Changing a nanobody against adenosine 5'-phosphosulfate reductase

The nanobody covered a patch of bacterial adenosine 5'-phosphosulfate reductase where hydrophobic side chains from the N-terminal helices lay beside an acidic stretch of helix and loops.

Target sequence: MAVQDPQETDIGKYSERLEGAPETKILEWVWQKFGDQAAATSSFQTQSVPLLHLIATRVPELPILFLDTGFHFPETLEFRDELIEQFGLNVRSLEPRLGHDGFREKHGKLHQRDPSMCCYLNKVEPLEDAMEEYDVWVSGIRRDQTEKRADTPVLQREDDGTLKVCPMVEWTSRDIWNYVNEHDLPAHPLLEEGYMSIGCAPCTQKPTQGDGERDGRWAGSDKTECGLHTDFGDE

Starting nanobody: QVQLVESGGGLVQSGDSLRLSCTASGRTFSPRIMGWYRQAPGKRRELVADILRGVISNYADSVKGRFTISRDNTKDTVYLQMNSLKPEDTAVYYCNALYGKRRSEYWGKGTQVTVSS

This is the structural model for those sequences.
């Protein structure tokens, strides 16, 4: 058929149909419709593990973007490497434009002087650069994480036209742990030591201007939303 | 270099239908997003509908259920079927195409749609 059914393309109807759908079906739809024009992001925390595993088993070619800020705990990088090897993940590491050494040489301890700019240069800017290559962003956001996320739709168009897809929206923390246990999957080593990563999903959003847009996020979010550590479950 | 050629505008009565079309040319690859904006006299240009890769479309609330966007990627042509037209739909309708996320946006010259009561 040369002409698509217009009702099958409406984002509101599509998002409504995908509500309650299995995460595997959502991921397979993304790959079937967009292929290499889609990418996921992951912070490689314990709460990220189910999405990573679902990707590995159902859509293993889907690129996973990892923000290599240069400020990760060594245990996070080791965990990432373990999961890459065990699951066979297709991971693309994103660094600041100047690289770790260049950033440090030019800016020093910017996270102490200007946390918002540090977050921008290490997280937002590299993600924006990478996302120029993709039409679809798969995010591990869940509705149970914050009040702000409680109404997150499965599908949403971003201001720059990117399609944001959130297959995990209905998962709870209990669902995450049940999945990890059921599949005997590894957990982040710092979890046993009581570490909770503090961070926010703005590294997965665009840093531009406007109401409720990227610049307002900087002004209203300060260092608590752009901390140097990744957030468990922020994916 | 990129050209967007619209057609299908005109004068109709309330309740009538019109179909707009727009063909993009000038690049060897297809636009990411094609769509329609409209601007009534004295008002800002507003999104009517757009469609990403022919897969996902988005509509302004004021036209949902009445307007339908579709796209033929083999011809780089976007269509807007406008049913149950109202006088409030009177505007110049502009075709829009985005080939990238930054500074790759192009506009047609516009086509007048006038809906008389």
């Amino acid at each position: 058929m040369a002409v698509q059914d217009p009702q099958e393309t409406d984002i509101g109807k599509y998002s409504e149909r995908l509500e309650g759908a299995p995460e595997t079906k959502i991921l397979e739809w993304v790959w079937q419709k967009f292929g290499d024009q889609a990418a996921a992001t992951s912070s490689f925390q314990t709460q990220s593990v189910p999405l990573l595993h679902l990707i590995a088993t159902r859509v293993p070619e889907l690129p996973i973007l990892f923000l290599d800020t240069g400020f990760h705990f060594p245990e996070t990088l080791e965990f990432r490497d373990e999961l890459i090897e065990q699951f066979g993940l297709n991971v693309r590491s994103l660094e600041p434009r100047l690289g770790h050494d260049g950033f440090r040489e030019k800016h020093g301890k910017l996270h102490q002087r200007d946390p918002s700019m540090c977050c921008y240069l290490n997280k937002v800017e590299p993600l924006e650069d990478a996302m120029e290559e993709y039409d679809v962003w798969v995010s591990g956001i869940r509705r149970d994480q914050t009040e702000k996320r409680a109404d997150t739709p499965v599908l949403q168009r971003e201001d720059d036209g990117t399609l944001k897809v959130c297959p995990m929206v209905e998962w709870t923390s209990r669902d995450i742990w049940n999945y990890v246990n059921e599949h005997d999957l590894p957990a982040h080593p710092l979890l046993e030591e009581g570490y909770m990563s503090i961070g926010c999903a703005p590294c997965t959003q665009k840093p531009t201007q406007g109401d409720g847009e990227r610049d307002g996020r900087w002004a209203g979010s300060d260092k608590t939303e752009c901390g140097l550590h990744t957030d468990f479950g922020d994916e | 270099q990129v050209q967007l050629v619209e057609s299908g505008g005109g004068l109709v009565q309330s309740g009538d239908s019109l179909r707009l079309s727009c063909t993009a040319s000038g690049r060897t690859f297809s636009p990411r997003i094609m769509g329609w904006y409209r601007q009534a006299p004295g008002k800002r240009r507003e999104l009517v509908a757009d469609i990403l890769r022919g897969v996902i479309s988005n509509y302004a609330d004021s036209v949902k259920g009445r307007f339908t966007i579709s796209r033929d990627n083999t011809k780089d042509t976007v269509y807007l079927q406008m049913n149950s037209l109202k006088p409030e739909d009177t505007a110049v309708y502009y075709c829009n195409a985005l080939y990238g996320k930054r500074r790759s946006e192009y506009w047609g010259k516009g086509t007048q749609v006038t809906v008389s009561s």

All structures and binding outcomes here were computed, and none was measured in the lab. Residues are numbered sequentially along each chain, without an antibody numbering scheme. Each mutant was made from the running best, initially the starting nanobody, and compared with it.

The first mutant was S57T, in CDR2. The binder's S57 lay against target T9 and made hydrogen bonds along target T9, D10 and I11, some of them backbone to backbone. It seemed from the prediction that S57T was unfavorable to binding. The mutant had no reliable pose. Threonine keeps the hydroxyl but adds a methyl group, which may have crowded the closely paired chains.

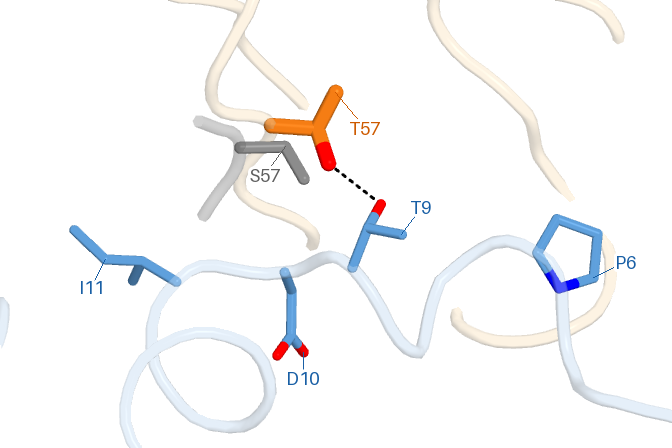
S57T near target T9, D10 and I11, with the old side chain gray, the new one orange and target residues blue. Each close-up shows one of several predicted models, with close polar atoms joined by dashes; the text counts only contacts that most of the models share.

Next came R53M, also in CDR2. R53 rested on target F34 and D135 and formed a salt bridge with the latter. Owing to R53M, the modelled complex weakened greatly. No placement could be trusted. Methionine is long and flexible but uncharged, so the loss of a partner for D135 was a likely cause.

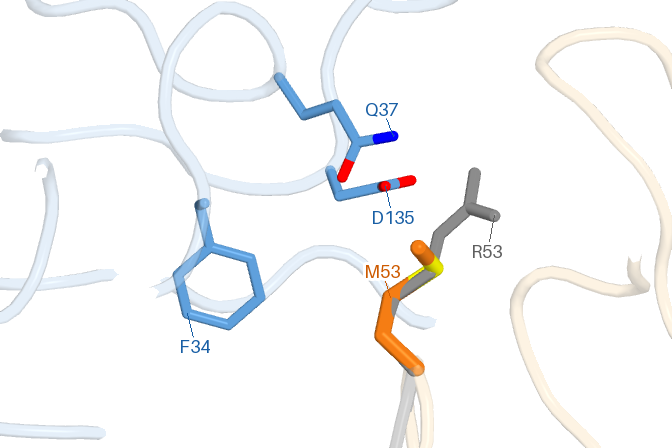
R53M laid onto the earlier pose, beside target F34 and D135.

R102D reversed a charge in CDR3. R102 formed salt bridges with target E128 and E132, but also sat close to the positive target R97. By the model's reckoning, the R102D variant was a far stronger binder than the running best, and the change was carried forward.

D102 made no lasting contact. Elsewhere, the binder's R32 gained hydrogen bonds to the backbone of target M131 and Y134 and packed against G161, while binder K101 and I56 lost some contacts. Relief of repulsion from R97 may have helped, as may the firmer seating of R32. Salt bridges on an exposed surface can be worth little, because water competes for both charges.

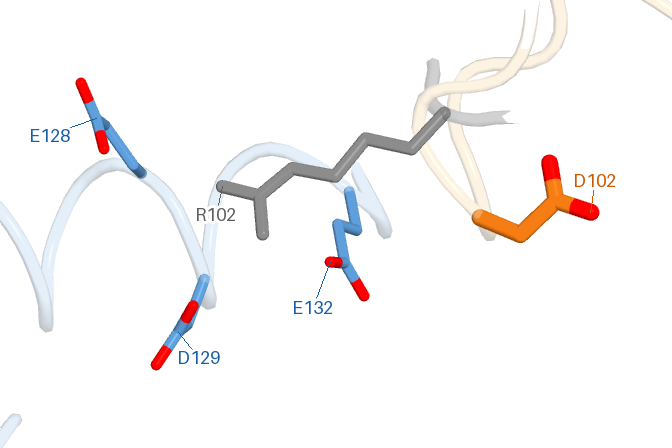
R102D with target E128, D129 and E132.

I56L and Y59K were made together in CDR2. I56 nestled against target I11, Y14 and W29 and had a backbone hydrogen bond with R157, while Y59 only grazed target P6 and D10. In the running best, the pair appeared highly unfavorable to predicted binding.

L56 kept I11 and W29 and reached T9 and L163, but lost Y14 and R157. K59 formed a salt bridge with target E8, and the binder's S57 shifted toward E8, giving up several contacts with T9 and D10. That disturbance may have outweighed the new salt bridge, though neither change could be blamed alone.

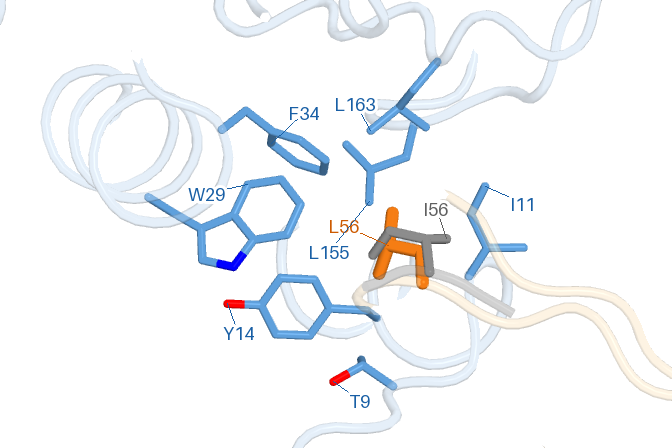
I56L among target I11, Y14, W29 and L163.

Another mutant combined I56L, at that same hydrophobic patch, with Y99V in CDR3, where the tyrosine had no regular contact with the target. With these changes, the computed complex weakened sharply. The model found no convincing pose. Two mutants sharing I56L cast suspicion on the leucine's different branching, but Y99 might also have supported its own loop.

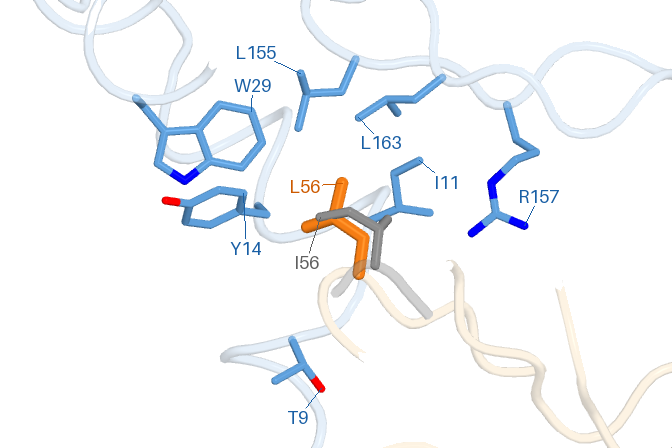
I56L with target I11, Y14, W29 and R157.

R53I was then paired with S57T. R53 held target D135 through packing and a salt bridge, and S57 bonded to the T9 to I11 segment. The model judged this variant a much weaker binder than the running best. Its position on the target was uncertain. Isoleucine, like methionine, cannot pair with a carboxylate, and S57T had already scored poorly alone, so both may have contributed.

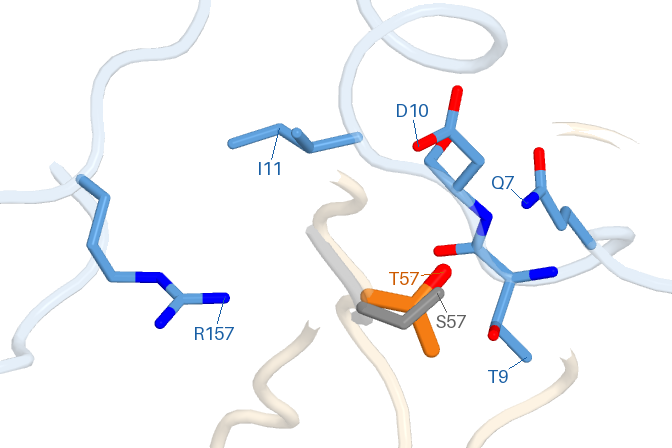
S57T laid onto the earlier pose, near target T9, D10 and I11.

R103K exchanged one positive side chain for another in CDR3. R103 lay near target R97, packed against E128 and E132, and formed salt bridges with D129 and E132. The prediction suggested that R103K was unfavorable to binding. K103 held no consistent contact. Arginine's broad guanidinium group can span neighboring carboxylates, which lysine's single amino group probably did less well.

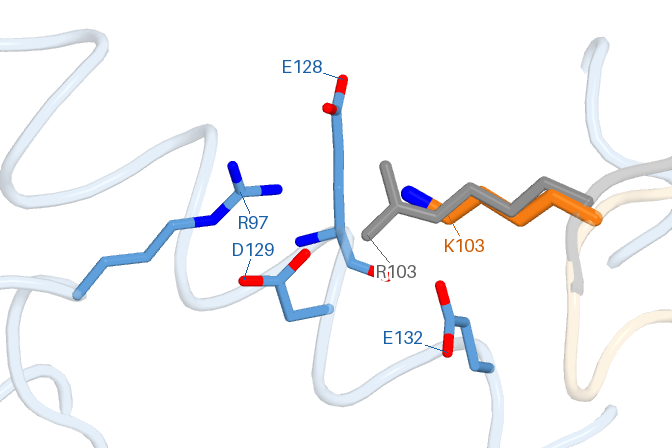
R103K with target R97, E128, D129 and E132.

I56F put an aromatic ring where isoleucine had met target I11, Y14 and W29. Owing to I56F, the predicted complex became much weaker. No dependable pose emerged. Together with the leucine mutants, this suggested that the patch needed a particular shape as well as a hydrophobic side chain.

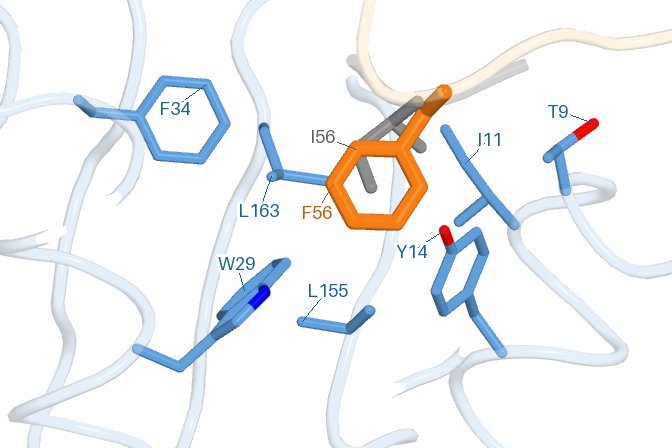
I56F among target I11, Y14, W29 and F34.

R32F in CDR1 came with K101R in CDR3. R32 formed a salt bridge with target D135, hydrogen bonded to the backbone of M131, Y134 and D160, and packed on G161 and T162. K101 merely brushed target E132. By the model's reckoning, this variant bound far more weakly than the running best. It could not be placed with confidence. Phenylalanine can make none of those polar bonds, so R32F was the likelier cause, although it was not tested alone.

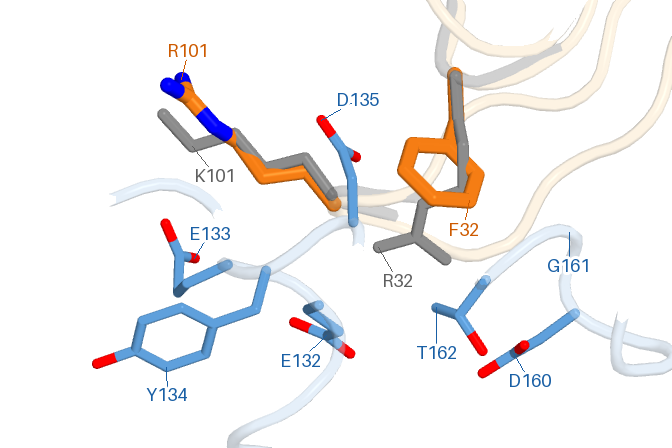
R32F and K101R laid onto the earlier pose, near target E132, Y134, D135 and D160.

G100F added a large side chain to CDR3, where the glycine had made only glancing contact with target E132. In the model, G100F seemed very unfavorable to binding. The pose was left unresolved. The ring may have lacked room, or the loop may have needed backbone angles that only glycine adopts easily.

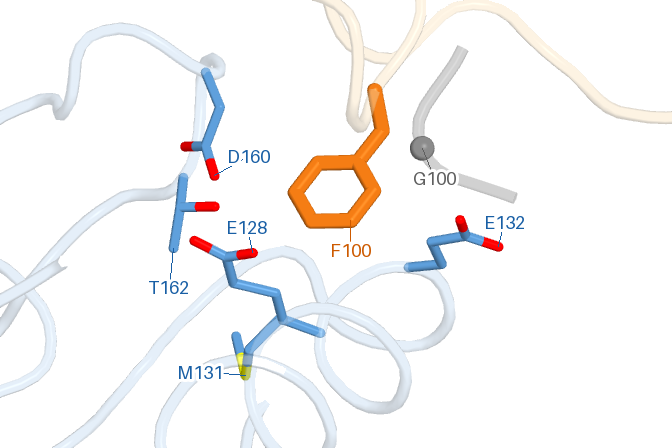
G100F near target E128, M131 and E132.

S57D placed a carboxylate at the serine that bonded along target T9, D10 and I11. With S57D, the modelled complex weakened severely. No clear binding arrangement remained. Aspartate is larger than serine, cannot donate a side-chain hydrogen bond, and would sit near the acidic D10. Given the threonine result too, a tight fit around serine seemed plausible.

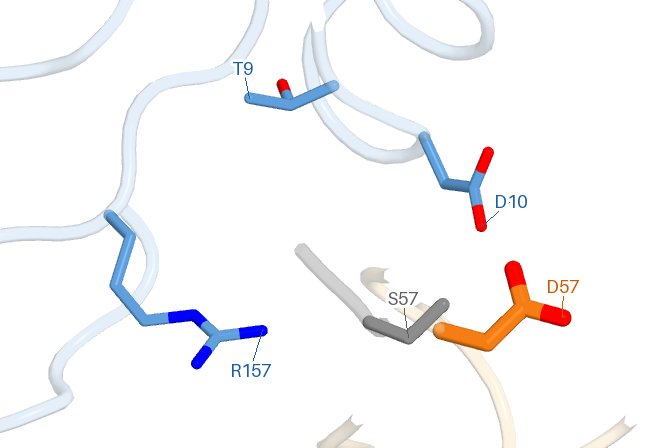
S57D with target T9, D10 and R157.

L52Y enlarged a CDR2 residue that packed against target F34 and D135. The L52Y variant was predicted to be a far weaker binder than the running best. The model did not settle on a pose. A rigid ring tipped with a hydroxyl may have been too long for the space that leucine filled.

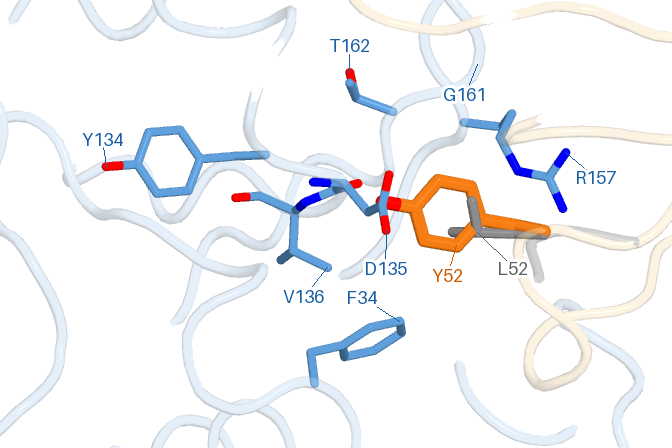
L52Y laid onto the earlier pose, beside target F34, Y134 and D135.

L98F and R103K were combined in CDR3. L98 leaned on target D160, and R103 bridged target D129 and E132. Together they appeared strongly unfavorable to computed binding. There was no trustworthy pose to inspect. R103K alone had cost less, so the bulkier F98 probably added to the loss, either itself or in combination with the lysine.

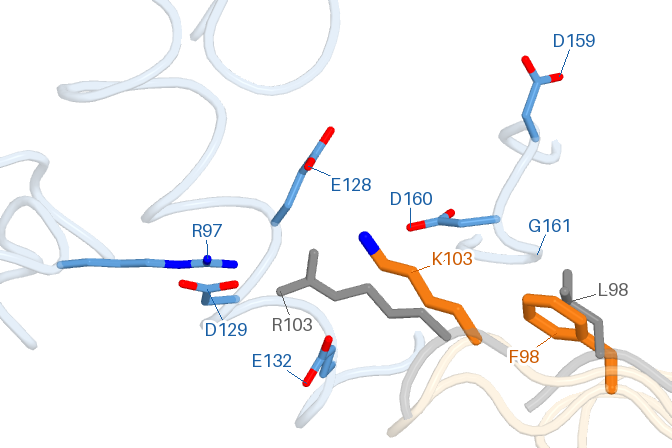
L98F and R103K near target D129, E132 and D160.

I33V in CDR1 was paired with S104E in CDR3. I33 packed against target R157 and G161, while S104 had no persistent target contact. Owing to these changes, the predicted complex strengthened, and both were kept.

V33 touched only G161, and E104 stayed clear of the target. The binder's D102 gained a backbone hydrogen bond with target E132, despite the closeness of their like charges. Binder I56 lost its bond to R157, and R103 its packing on E132. These contacts did not readily explain the gain, and neither change could be credited separately.

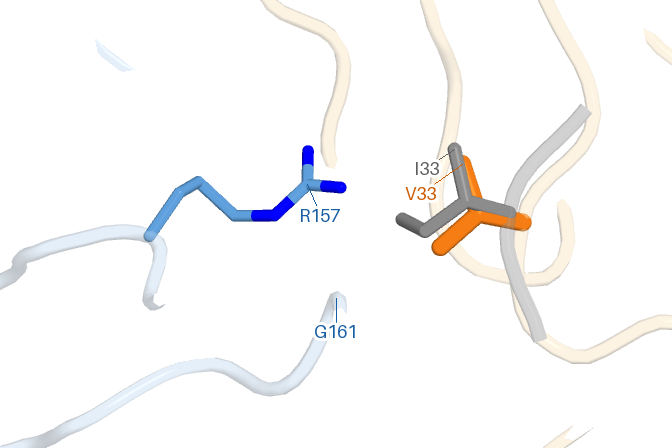
I33V with target R157 and G161.

The best design overall thus carried I33V, R102D and S104E. It was predicted to bind far better than the starting nanobody, with moderate confidence in the modelled interface.

Final nanobody: QVQLVESGGGLVQSGDSLRLSCTASGRTFSPRVMGWYRQAPGKRRELVADILRGVISNYADSVKGRFTISRDNTKDTVYLQMNSLKPEDTAVYYCNALYGKDREEYWGKGTQVTVSS

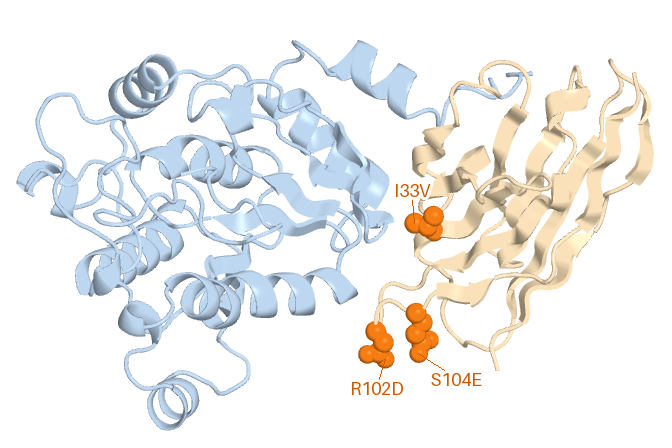
The final complex, with the target pale blue, the binder pale orange and the changed side chains as orange spheres.

Against this target, the predictions favored a closely fitted CDR2: serine at 57 along target T9 to I11, isoleucine at 56 on I11, Y14 and W29, and leucine at 52 against F34. They favored arginine at binder positions 53 and 32, both pairing with target D135 and the latter also bonding to the surrounding backbone. The binder's D50 kept its salt bridge with target R157, but was never varied.

In CDR3, the predictions preferred glycine at 100, arginine over lysine at 103, and aspartate over arginine at 102, so an acidic surface did not reward every positive charge. Valine at 33 and glutamate at 104 were favored as a pair. The changes to avoid, by these predictions, were added bulk at 52, 56, 57 or 100 and the loss of a positive partner for D135.